A methionine surrounded by arginines and a lysine marks the helical site considered here on the target, the FAD assembly factor SdhE. The starting design is a minibinder of 65 residues with two helices.

Target sequence: MIVETSEARLKRMRMRSWRRGTKEMDLILGPWADEMLASLDEATLTLYDALLEENDQDLYLWVSGALPCPEVYAELLTTIAHFARSRHLNVRA

Starting binder: MSAAEAFNNWLYFLAQSLAAYFEKRRRRAIAAGLRGEAQRRYDRQLRRDFVRHLLNAIRWYFENA

Folding the sequences together gives this model.
């Protein structure tokens, strides 16, 4: 049985955050992952790993607020959305 | 752990993550009614996308080592 090391897991999750199917999702998830992944507790890291398996169309609608997200992701996606919006405000400067 | 062992560990789980991601997309399309030749064409597209993403991931790995 092969066991994923912590280093490999975080590197895989960072790659999966940055290399989505659309530039919009890359820019929403990538910077957040770079900032936050190393500090997440195990439960949240496991939840984000599950979120990474969702398709980009659903993720975008959930993060933008155009559709309600599954309850399990609500708190996490709120955090990701706030981070992405704060970055867009900083880009104007 | 050696550099080769670290890469193989990462690659194994990355490939599984990508496979799960594309299988979820495939299952959604089938649930939405995709059938027949359209389904077979989409399956081929997903396989091409899987390979492209995997190769790009390997490039990313060495650029971000």
């Amino acid at each position: 049985m092969i066991v994923e090391t912590s280093e490999a897991r975080l590197k895989r999750m960072r790659m999966r955050s940055w290399r989505r199917g659309t530039k919009e999702m890359d820019l929403i998830l990538g910077p957040w992952a770079d900032e936050m992944l190393a500090s997440l507790d195990e439960a949240t890291l496991t939840l984000y790993d599950a979120l990474l398996e969702e398709n980009d169309q659903d993720l975008y609608l959930w993060v933008s607020g155009a559709l309600p997200c599954p309850e399990v992701y609500a708190e996490l996606l709120t955090t990701i959305a706030h981070f992405a919006r704060s970055r867009h405000l900083n880009v104007r400067a | 752990m050696s550099a080769a062992e670290a890469f193989n560990n990462w690659l194994y789980f990355l490939a599984q993550s990508l496979a799960a991601y594309f299988e979820k997309r495939r299952r959604r399309a089938i649930a939405a009614g995709l059938r027949g030749e359209a389904q077979r064409r989409y399956d081929r597209q997903l396989r091409r996308d899987f390979v492209r993403h995997l190769l790009n991931a390997i490039r990313w790995y060495f650029e971000n080592a």

All structures and effects described here are computed predictions, and none has been confirmed by experiment. Mutations are always in the binder, and each variant is compared with the reference, meaning the best design up to that point.

Q: Arg28, in the binder's first helix, forms a salt bridge with target Asp58. What follows from mutating arginine 28 to asparagine?

A: Predicted affinity falls, and Arg28 stays. The variant cannot be placed reliably on the target, so its contacts cannot show whether the missing bridge or the new amide is responsible.

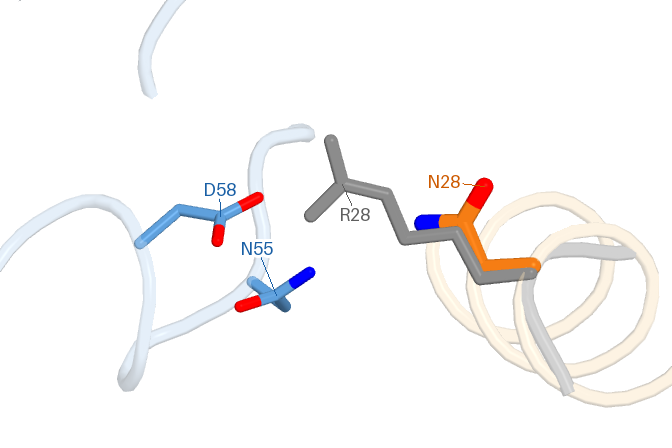
Arginine 28 to asparagine is laid onto the reference pose, with the old side chain in gray, the new in orange, and target Asn55 and Asp58 in blue. In every panel, a dashed line is a polar contact in that particular model; the discussion ignores those that don't recur across predictions.

Q: His53, in the second helix, only grazes target Met15, Arg19 and Arg20. How does histidine 53 to asparagine fare?

A: The variant is a better predicted binder and becomes the reference. Asn53 brushes target Met15 and Arg19, contacts too faint to explain the gain.

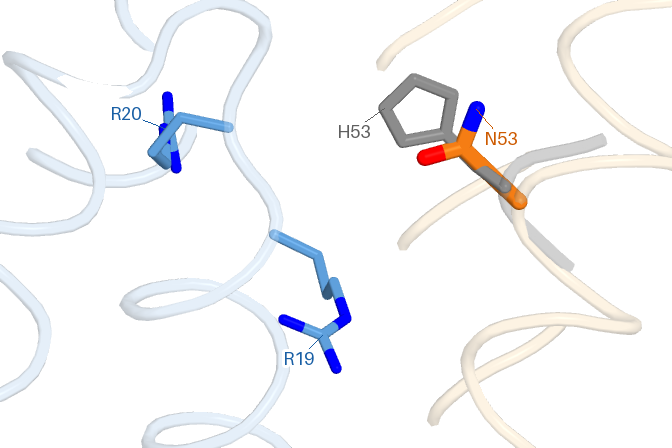
Histidine 53 to asparagine is shown with target Arg19 and Arg20.

Q: Tyr12, in the first helix, rests against Ile2 in the target's N-terminal loop. What does tyrosine 12 to aspartate do?

A: Predicted binding is greatly reduced, with no dependable pose, and Tyr12 is kept. A small, charged carboxylate is probably a poor substitute for a ring beside a hydrophobic isoleucine.

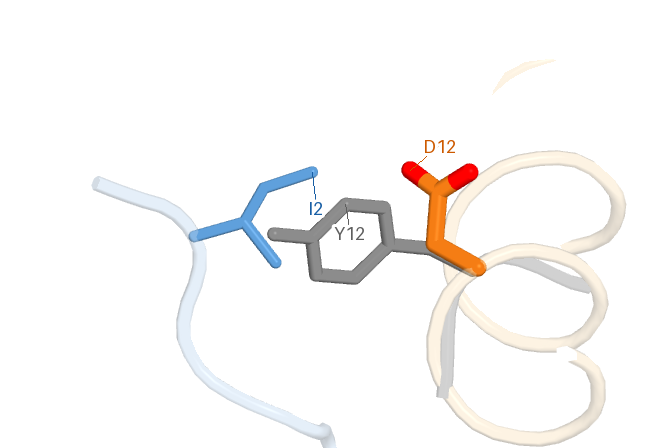
Tyrosine 12 to aspartate is laid onto the reference pose beside target Ile2.

Q: Ala20, in the first helix, scarcely reaches target Glu53. What is the effect of alanine 20 to arginine?

A: Predicted affinity rises, and the mutation is carried forward. Arg20 forms a salt bridge with target Glu53. Its length and positive charge apparently engage an acid to which a methyl group offers little.

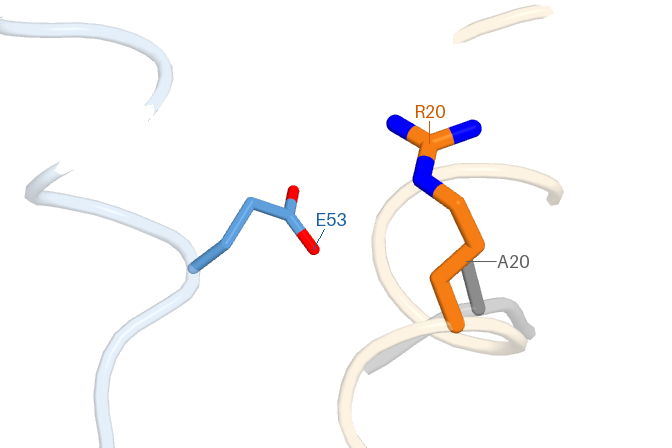
Alanine 20 to arginine is shown with target Glu53.

Q: Phe13, in the first helix, lies along target Ile2, Val3 and Glu4. How does phenylalanine 13 to glycine compare?

A: Predicted affinity is far lower, no reliable pose emerges, and Phe13 stays. Glycine removes the whole surface that meets the target's loop here, and its flexibility may also weaken the helix.

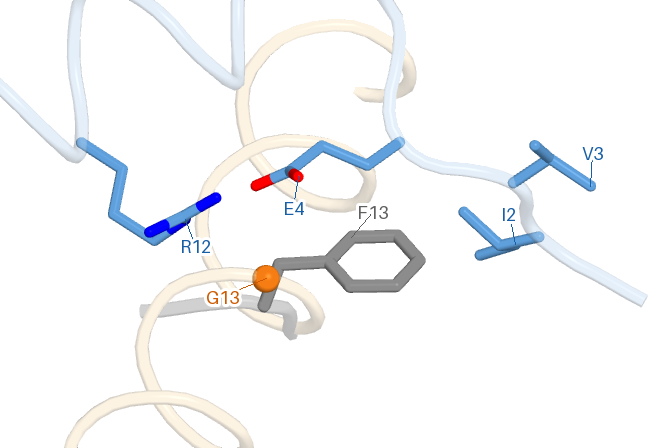
Phenylalanine 13 to glycine is shown with target Ile2, Val3, Glu4 and Arg12.

Q: Binder Arg28 still pairs with target Asp58. What happens with arginine 28 to glutamine?

A: This variant is a much poorer predicted binder and is set aside. Its placement on the target is uncertain, and nothing in the contacts explains the size of the loss, given that glutamine is closer in length to arginine than asparagine is.

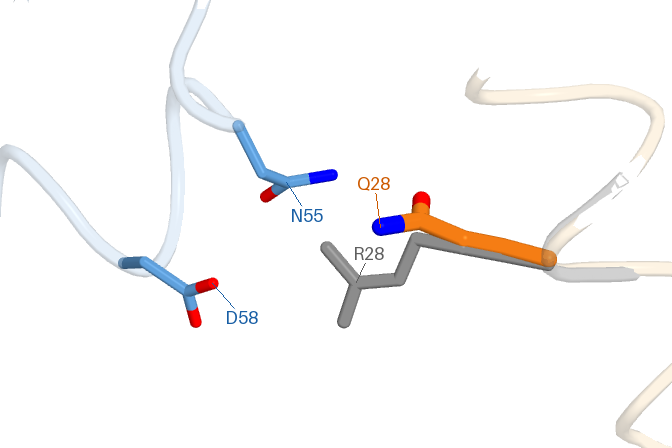
Arginine 28 to glutamine is laid onto the reference pose near target Asn55 and Asp58.

Q: Ala65, at the end of the binder's C-terminal loop, lightly touches target Lys11. What comes of alanine 65 to proline?

A: Predicted binding is improved, and Pro65 joins the reference. Its own contact with target Lys11 remains marginal, but binder Trp60 picks up a contact with target Arg19. Proline restricts the backbone, which may steady this end of the binder.

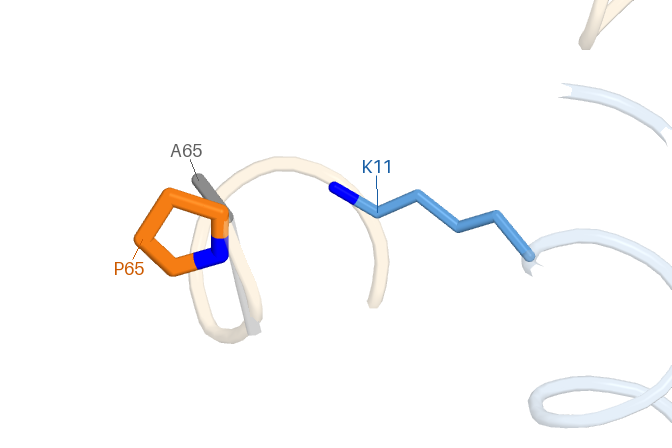
Alanine 65 to proline is shown with target Lys11.

Q: Ser17, in the first helix, hydrogen bonds to target Arg16 and Glu53. What does serine 17 to lysine change?

A: Predicted affinity is lower, so Ser17 remains. Lys17 makes salt bridges with target Asp49 and Glu53, but also lies against target Arg12, bringing two positive charges together. That repulsion and the loss of serine's hydrogen bonds plausibly outweigh the new bridges.

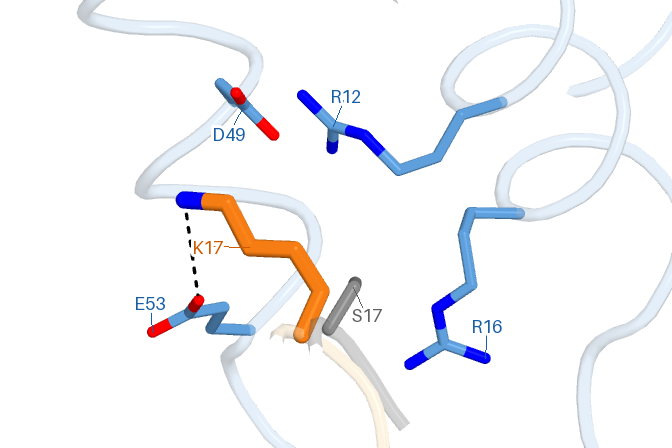
Serine 17 to lysine is shown with target Arg12, Arg16, Asp49 and Glu53.

Q: Binder Ser17 bonds to target Arg16 and Glu53, binder Arg28 pairs with target Asp58, and Trp60 in the second helix nestles among target Lys11, Arg14, Met15 and Arg19. What results from combining serine 17 to glutamine, arginine 28 to asparagine and tryptophan 60 to tyrosine?

A: Predicted affinity falls steeply, and none of the three is kept. The binder adopts a different pose, in which its Gln17 meets target Tyr60 and Leu61, its own Tyr60 meets target Ser64, Gly65 and Ala81, and its Asn28 has no lasting partner. The loss cannot be assigned to any single mutation.

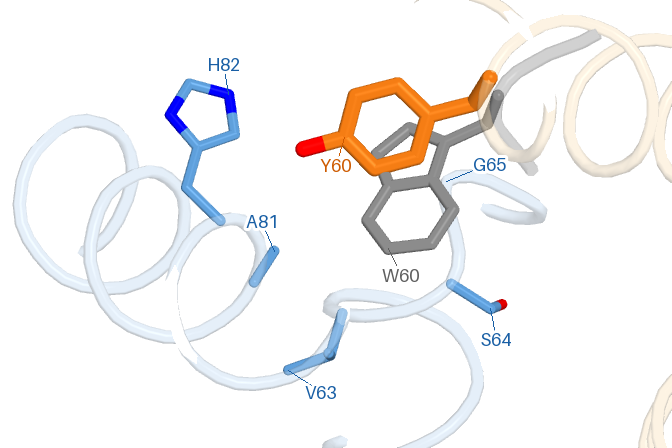
Tryptophan 60 to tyrosine is shown with the old binder laid onto the new pose, near target Val63, Ser64, Gly65, Ala81 and His82.

Q: The ring of binder Phe13 covers target Ile2, Val3 and Glu4. How does phenylalanine 13 to tyrosine fare?

A: The mutation is predicted to be damaging and is dropped. Tyr13 keeps those contacts and adds hydrogen bonds to the backbone of target Ile2 and Glu4, so the contacts alone do not explain the result. Stripping water from the hydroxyl may cost more than the bonds return.

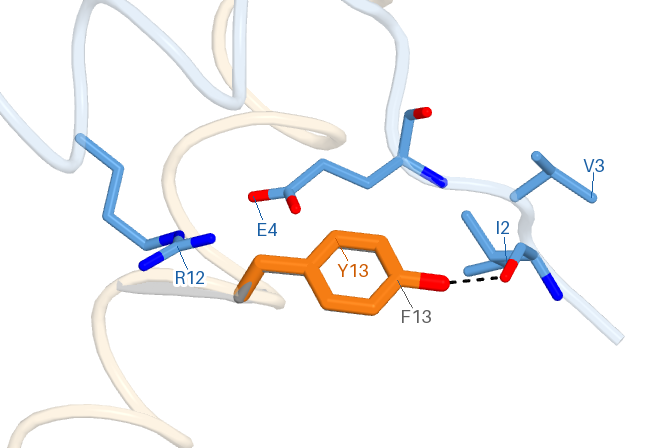
Phenylalanine 13 to tyrosine is shown with target Ile2, Val3, Glu4 and Arg12.

Q: With binder Arg28 bridging to target Asp58, what is the effect of arginine 28 to alanine?

A: Predicted binding is essentially unchanged, and the reference keeps Arg28. Ala28 has no consistent contact with the target, which suggests that the bridge is dispensable. The losses with asparagine and glutamine therefore probably reflect something other than the missing charge.

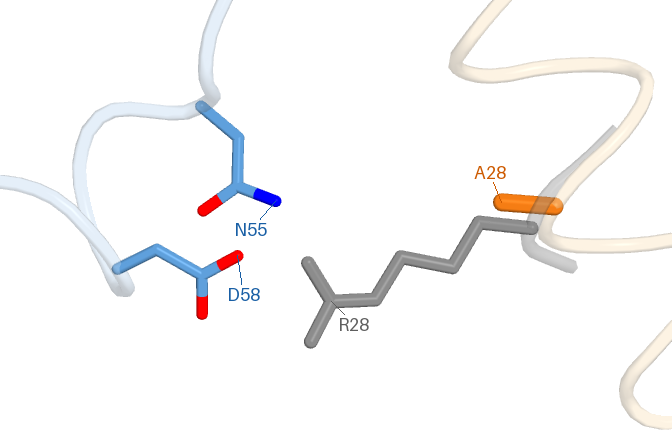
Arginine 28 to alanine is shown with target Asn55 and Asp58.

Q: Tyr21, in the first helix, leans on target Arg16, Glu53 and Asn55. What follows from tyrosine 21 to arginine?

A: Predicted affinity holds about level, and Tyr21 stays. Arg21 forms a salt bridge with target Asp56 but sits near the like charge of target Arg16. Binder Lys24 trades its bridge to target Glu54 for a hydrogen bond to the backbone of target Glu53, while binder Leu18 and Trp60 lose contact with target Arg16 and Arg19, respectively. Gains and losses seem to cancel.

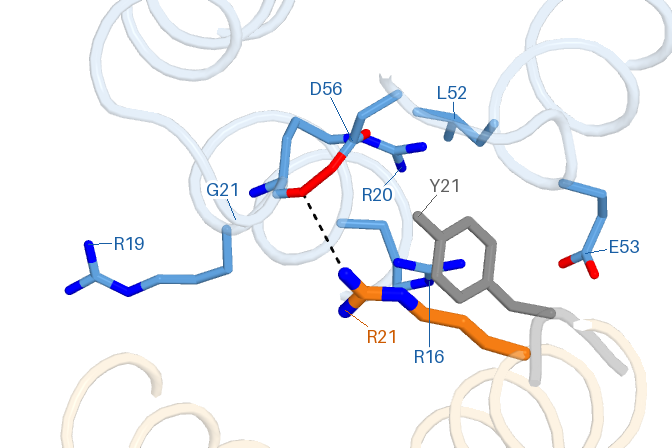
Tyrosine 21 to arginine is shown with target Arg16, Arg19, Arg20, Gly21, Leu52, Glu53 and Asp56.

Q: Binder Trp60 sits against target Lys11, Arg14, Met15 and Arg19. What does tryptophan 60 to arginine do?

A: Predicted binding is sharply reduced, and Trp60 is retained. Of those partners, Arg60 keeps only target Arg19, a like charge, and binder Asn64 loses its backbone hydrogen bond to target Lys11. This basic patch likely suits a broad, neutral ring better than another cation.

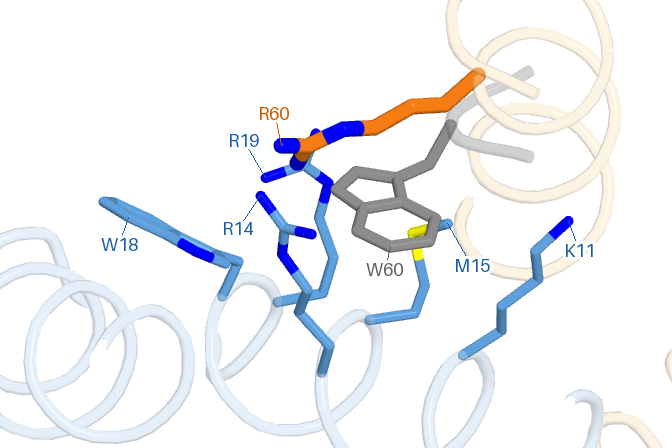
Tryptophan 60 to arginine is shown with target Lys11, Arg14, Met15, Trp18 and Arg19.

Q: Asn64, in the binder's C-terminal loop, makes a backbone hydrogen bond to target Lys11. How does asparagine 64 to leucine compare?

A: The variant is a far poorer predicted binder, so Asn64 stays. Leu64 finds no stable partner, and binder Trp60 loses target Lys11 and Arg19. Asparagine readily adopts backbone shapes that leucine disfavors, so it may hold the end of the helix in a useful arrangement.

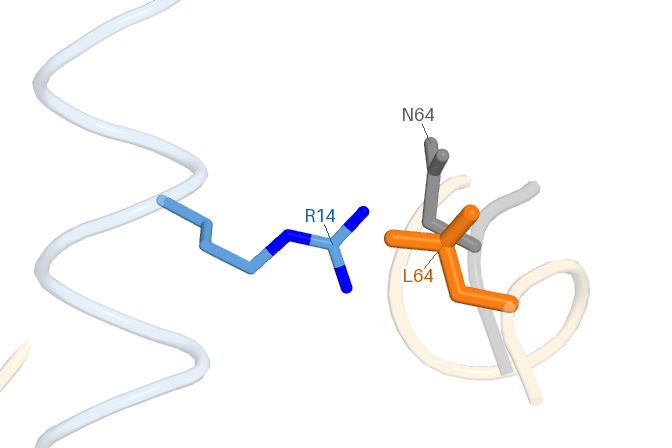
Asparagine 64 to leucine is shown with target Arg14.

Q: Binder Phe13 contacts target Ile2, Val3 and Glu4. What happens with phenylalanine 13 to leucine?

A: Predicted affinity is much lower, the pose is uncertain, and Phe13 remains. Taken with glycine and tyrosine, this suggests that hydrophobicity alone is insufficient and that the target's loop prefers a flat ring without a hydroxyl.

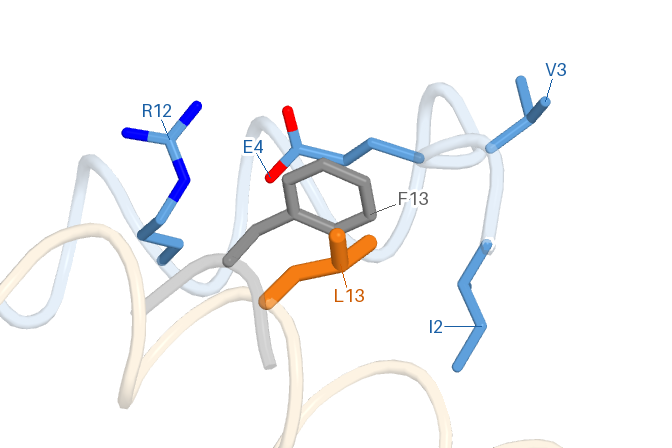
Phenylalanine 13 to leucine is shown with target Ile2, Val3, Glu4 and Arg12.

Q: Leu14, in the first helix, touches target Arg12, Met15 and Arg16. What comes of leucine 14 to threonine?

A: The mutation is predicted to be advantageous and enters the reference. Thr14 keeps only the contact with target Arg12, so added contacts are not the explanation. A smaller, more polar side chain may sit more comfortably beside the target's arginines.

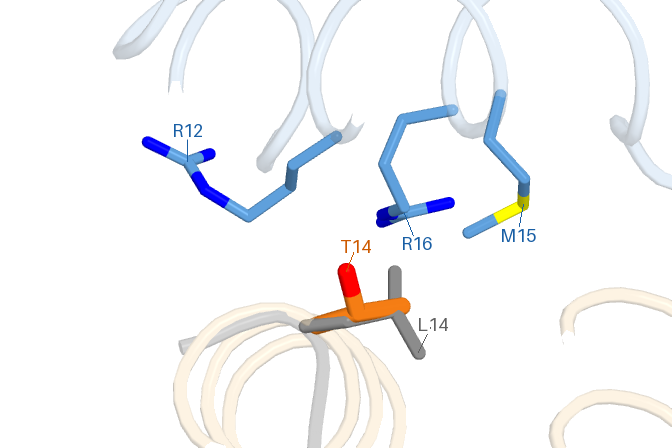
Leucine 14 to threonine is shown with target Arg12, Met15 and Arg16.

Q: Ile30, in the first helix, makes no regular contact with the target. What is the effect of isoleucine 30 to arginine?

A: It is predicted to be tolerated, with no clear gain, and is not adopted. Arg30 also stays clear of the target, which probably explains why so large a chemical change matters so little.

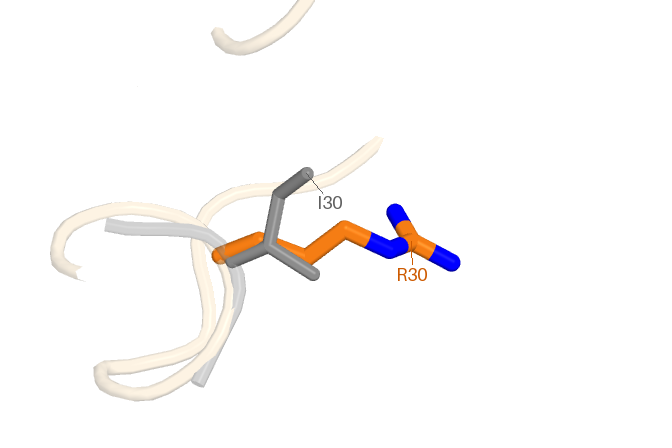
Isoleucine 30 to arginine is shown with no target residue near enough to draw.

Q: The indole of binder Trp60 meets target Lys11, Arg14, Met15 and Arg19. How does tryptophan 60 to phenylalanine fare?

A: Predicted affinity is about the same, and the reference keeps Trp60. Phe60 contacts target Arg14, Met15, Trp18 and Arg19, while binder Trp10 loses target Met15 and binder Asn64 loses its bond to target Lys11. A smaller aromatic ring apparently serves here, and that hydrogen bond seems not to be essential in itself.

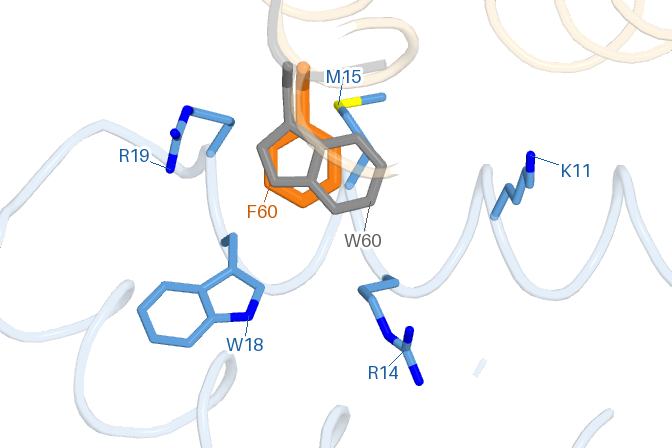
Tryptophan 60 to phenylalanine is shown with target Lys11, Arg14, Met15, Trp18 and Arg19.

Q: Arg25 in the first helix and Asp43 in the second have no persistent target contacts, and binder Asn53 just grazes target Arg19. What results from combining arginine 25 to lysine, aspartate 43 to serine and asparagine 53 to histidine?

A: Predicted affinity is higher, and all three are kept. Lys25 brushes target Asn55, binder Ser43 has no steady partner, and binder His53 lightly touches target Arg19, Arg20 and Gly21. Elsewhere, binder Tyr21 gains a hydrogen bond to the backbone of target Asp56, and binder Trp60 reaches target Trp18. The benefit may be indirect, and no single mutation can take the credit, particularly as one reverses an earlier favorable change.

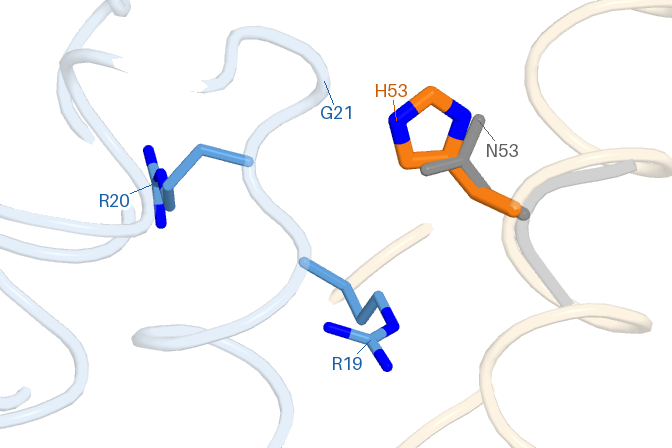
Asparagine 53 to histidine is shown with target Arg19, Arg20 and Gly21.

This last variant is the best overall and a far better predicted binder than the start, with a confidently modelled interface. It differs from the start by leucine 14 to threonine, alanine 20 to arginine, arginine 25 to lysine, aspartate 43 to serine and alanine 65 to proline.

Final binder: MSAAEAFNNWLYFTAQSLARYFEKKRRRAIAAGLRGEAQRRYSRQLRRDFVRHLLNAIRWYFENP

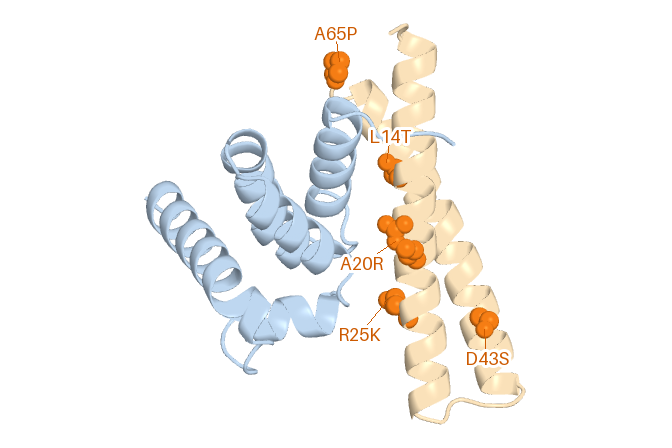
The whole final complex is shown with the target in pale blue, the binder in pale orange, and the side chains that differ from the start as orange spheres.

Against SdhE, the predictions favor aromatic side chains in two places. Binder Tyr12 and Phe13 cover the target's N-terminal loop, with phenylalanine preferred to every alternative tried at position 13. Tryptophan or phenylalanine at binder position 60 lies against target Met15 and its basic neighbors, apparently supported by the binder's Asn64 and Pro65. Binder Asn9, Trp10, Ala57 and Tyr61 also line the interface, though no variant tests them.

Along the first helix, the predictions favor small polar residues at positions 14 and 17, facing target Arg12 and Arg16, and an arginine at position 20 to reach target Glu53. Position 21 accepts tyrosine or arginine, and position 28 arginine or alanine. The choices predicted to be damaging, and so best avoided, are a positive charge at 17 or 60 beside the target's arginines, aspartate at 12, glycine, leucine or tyrosine at 13, an amide side chain at 28, and leucine at 64.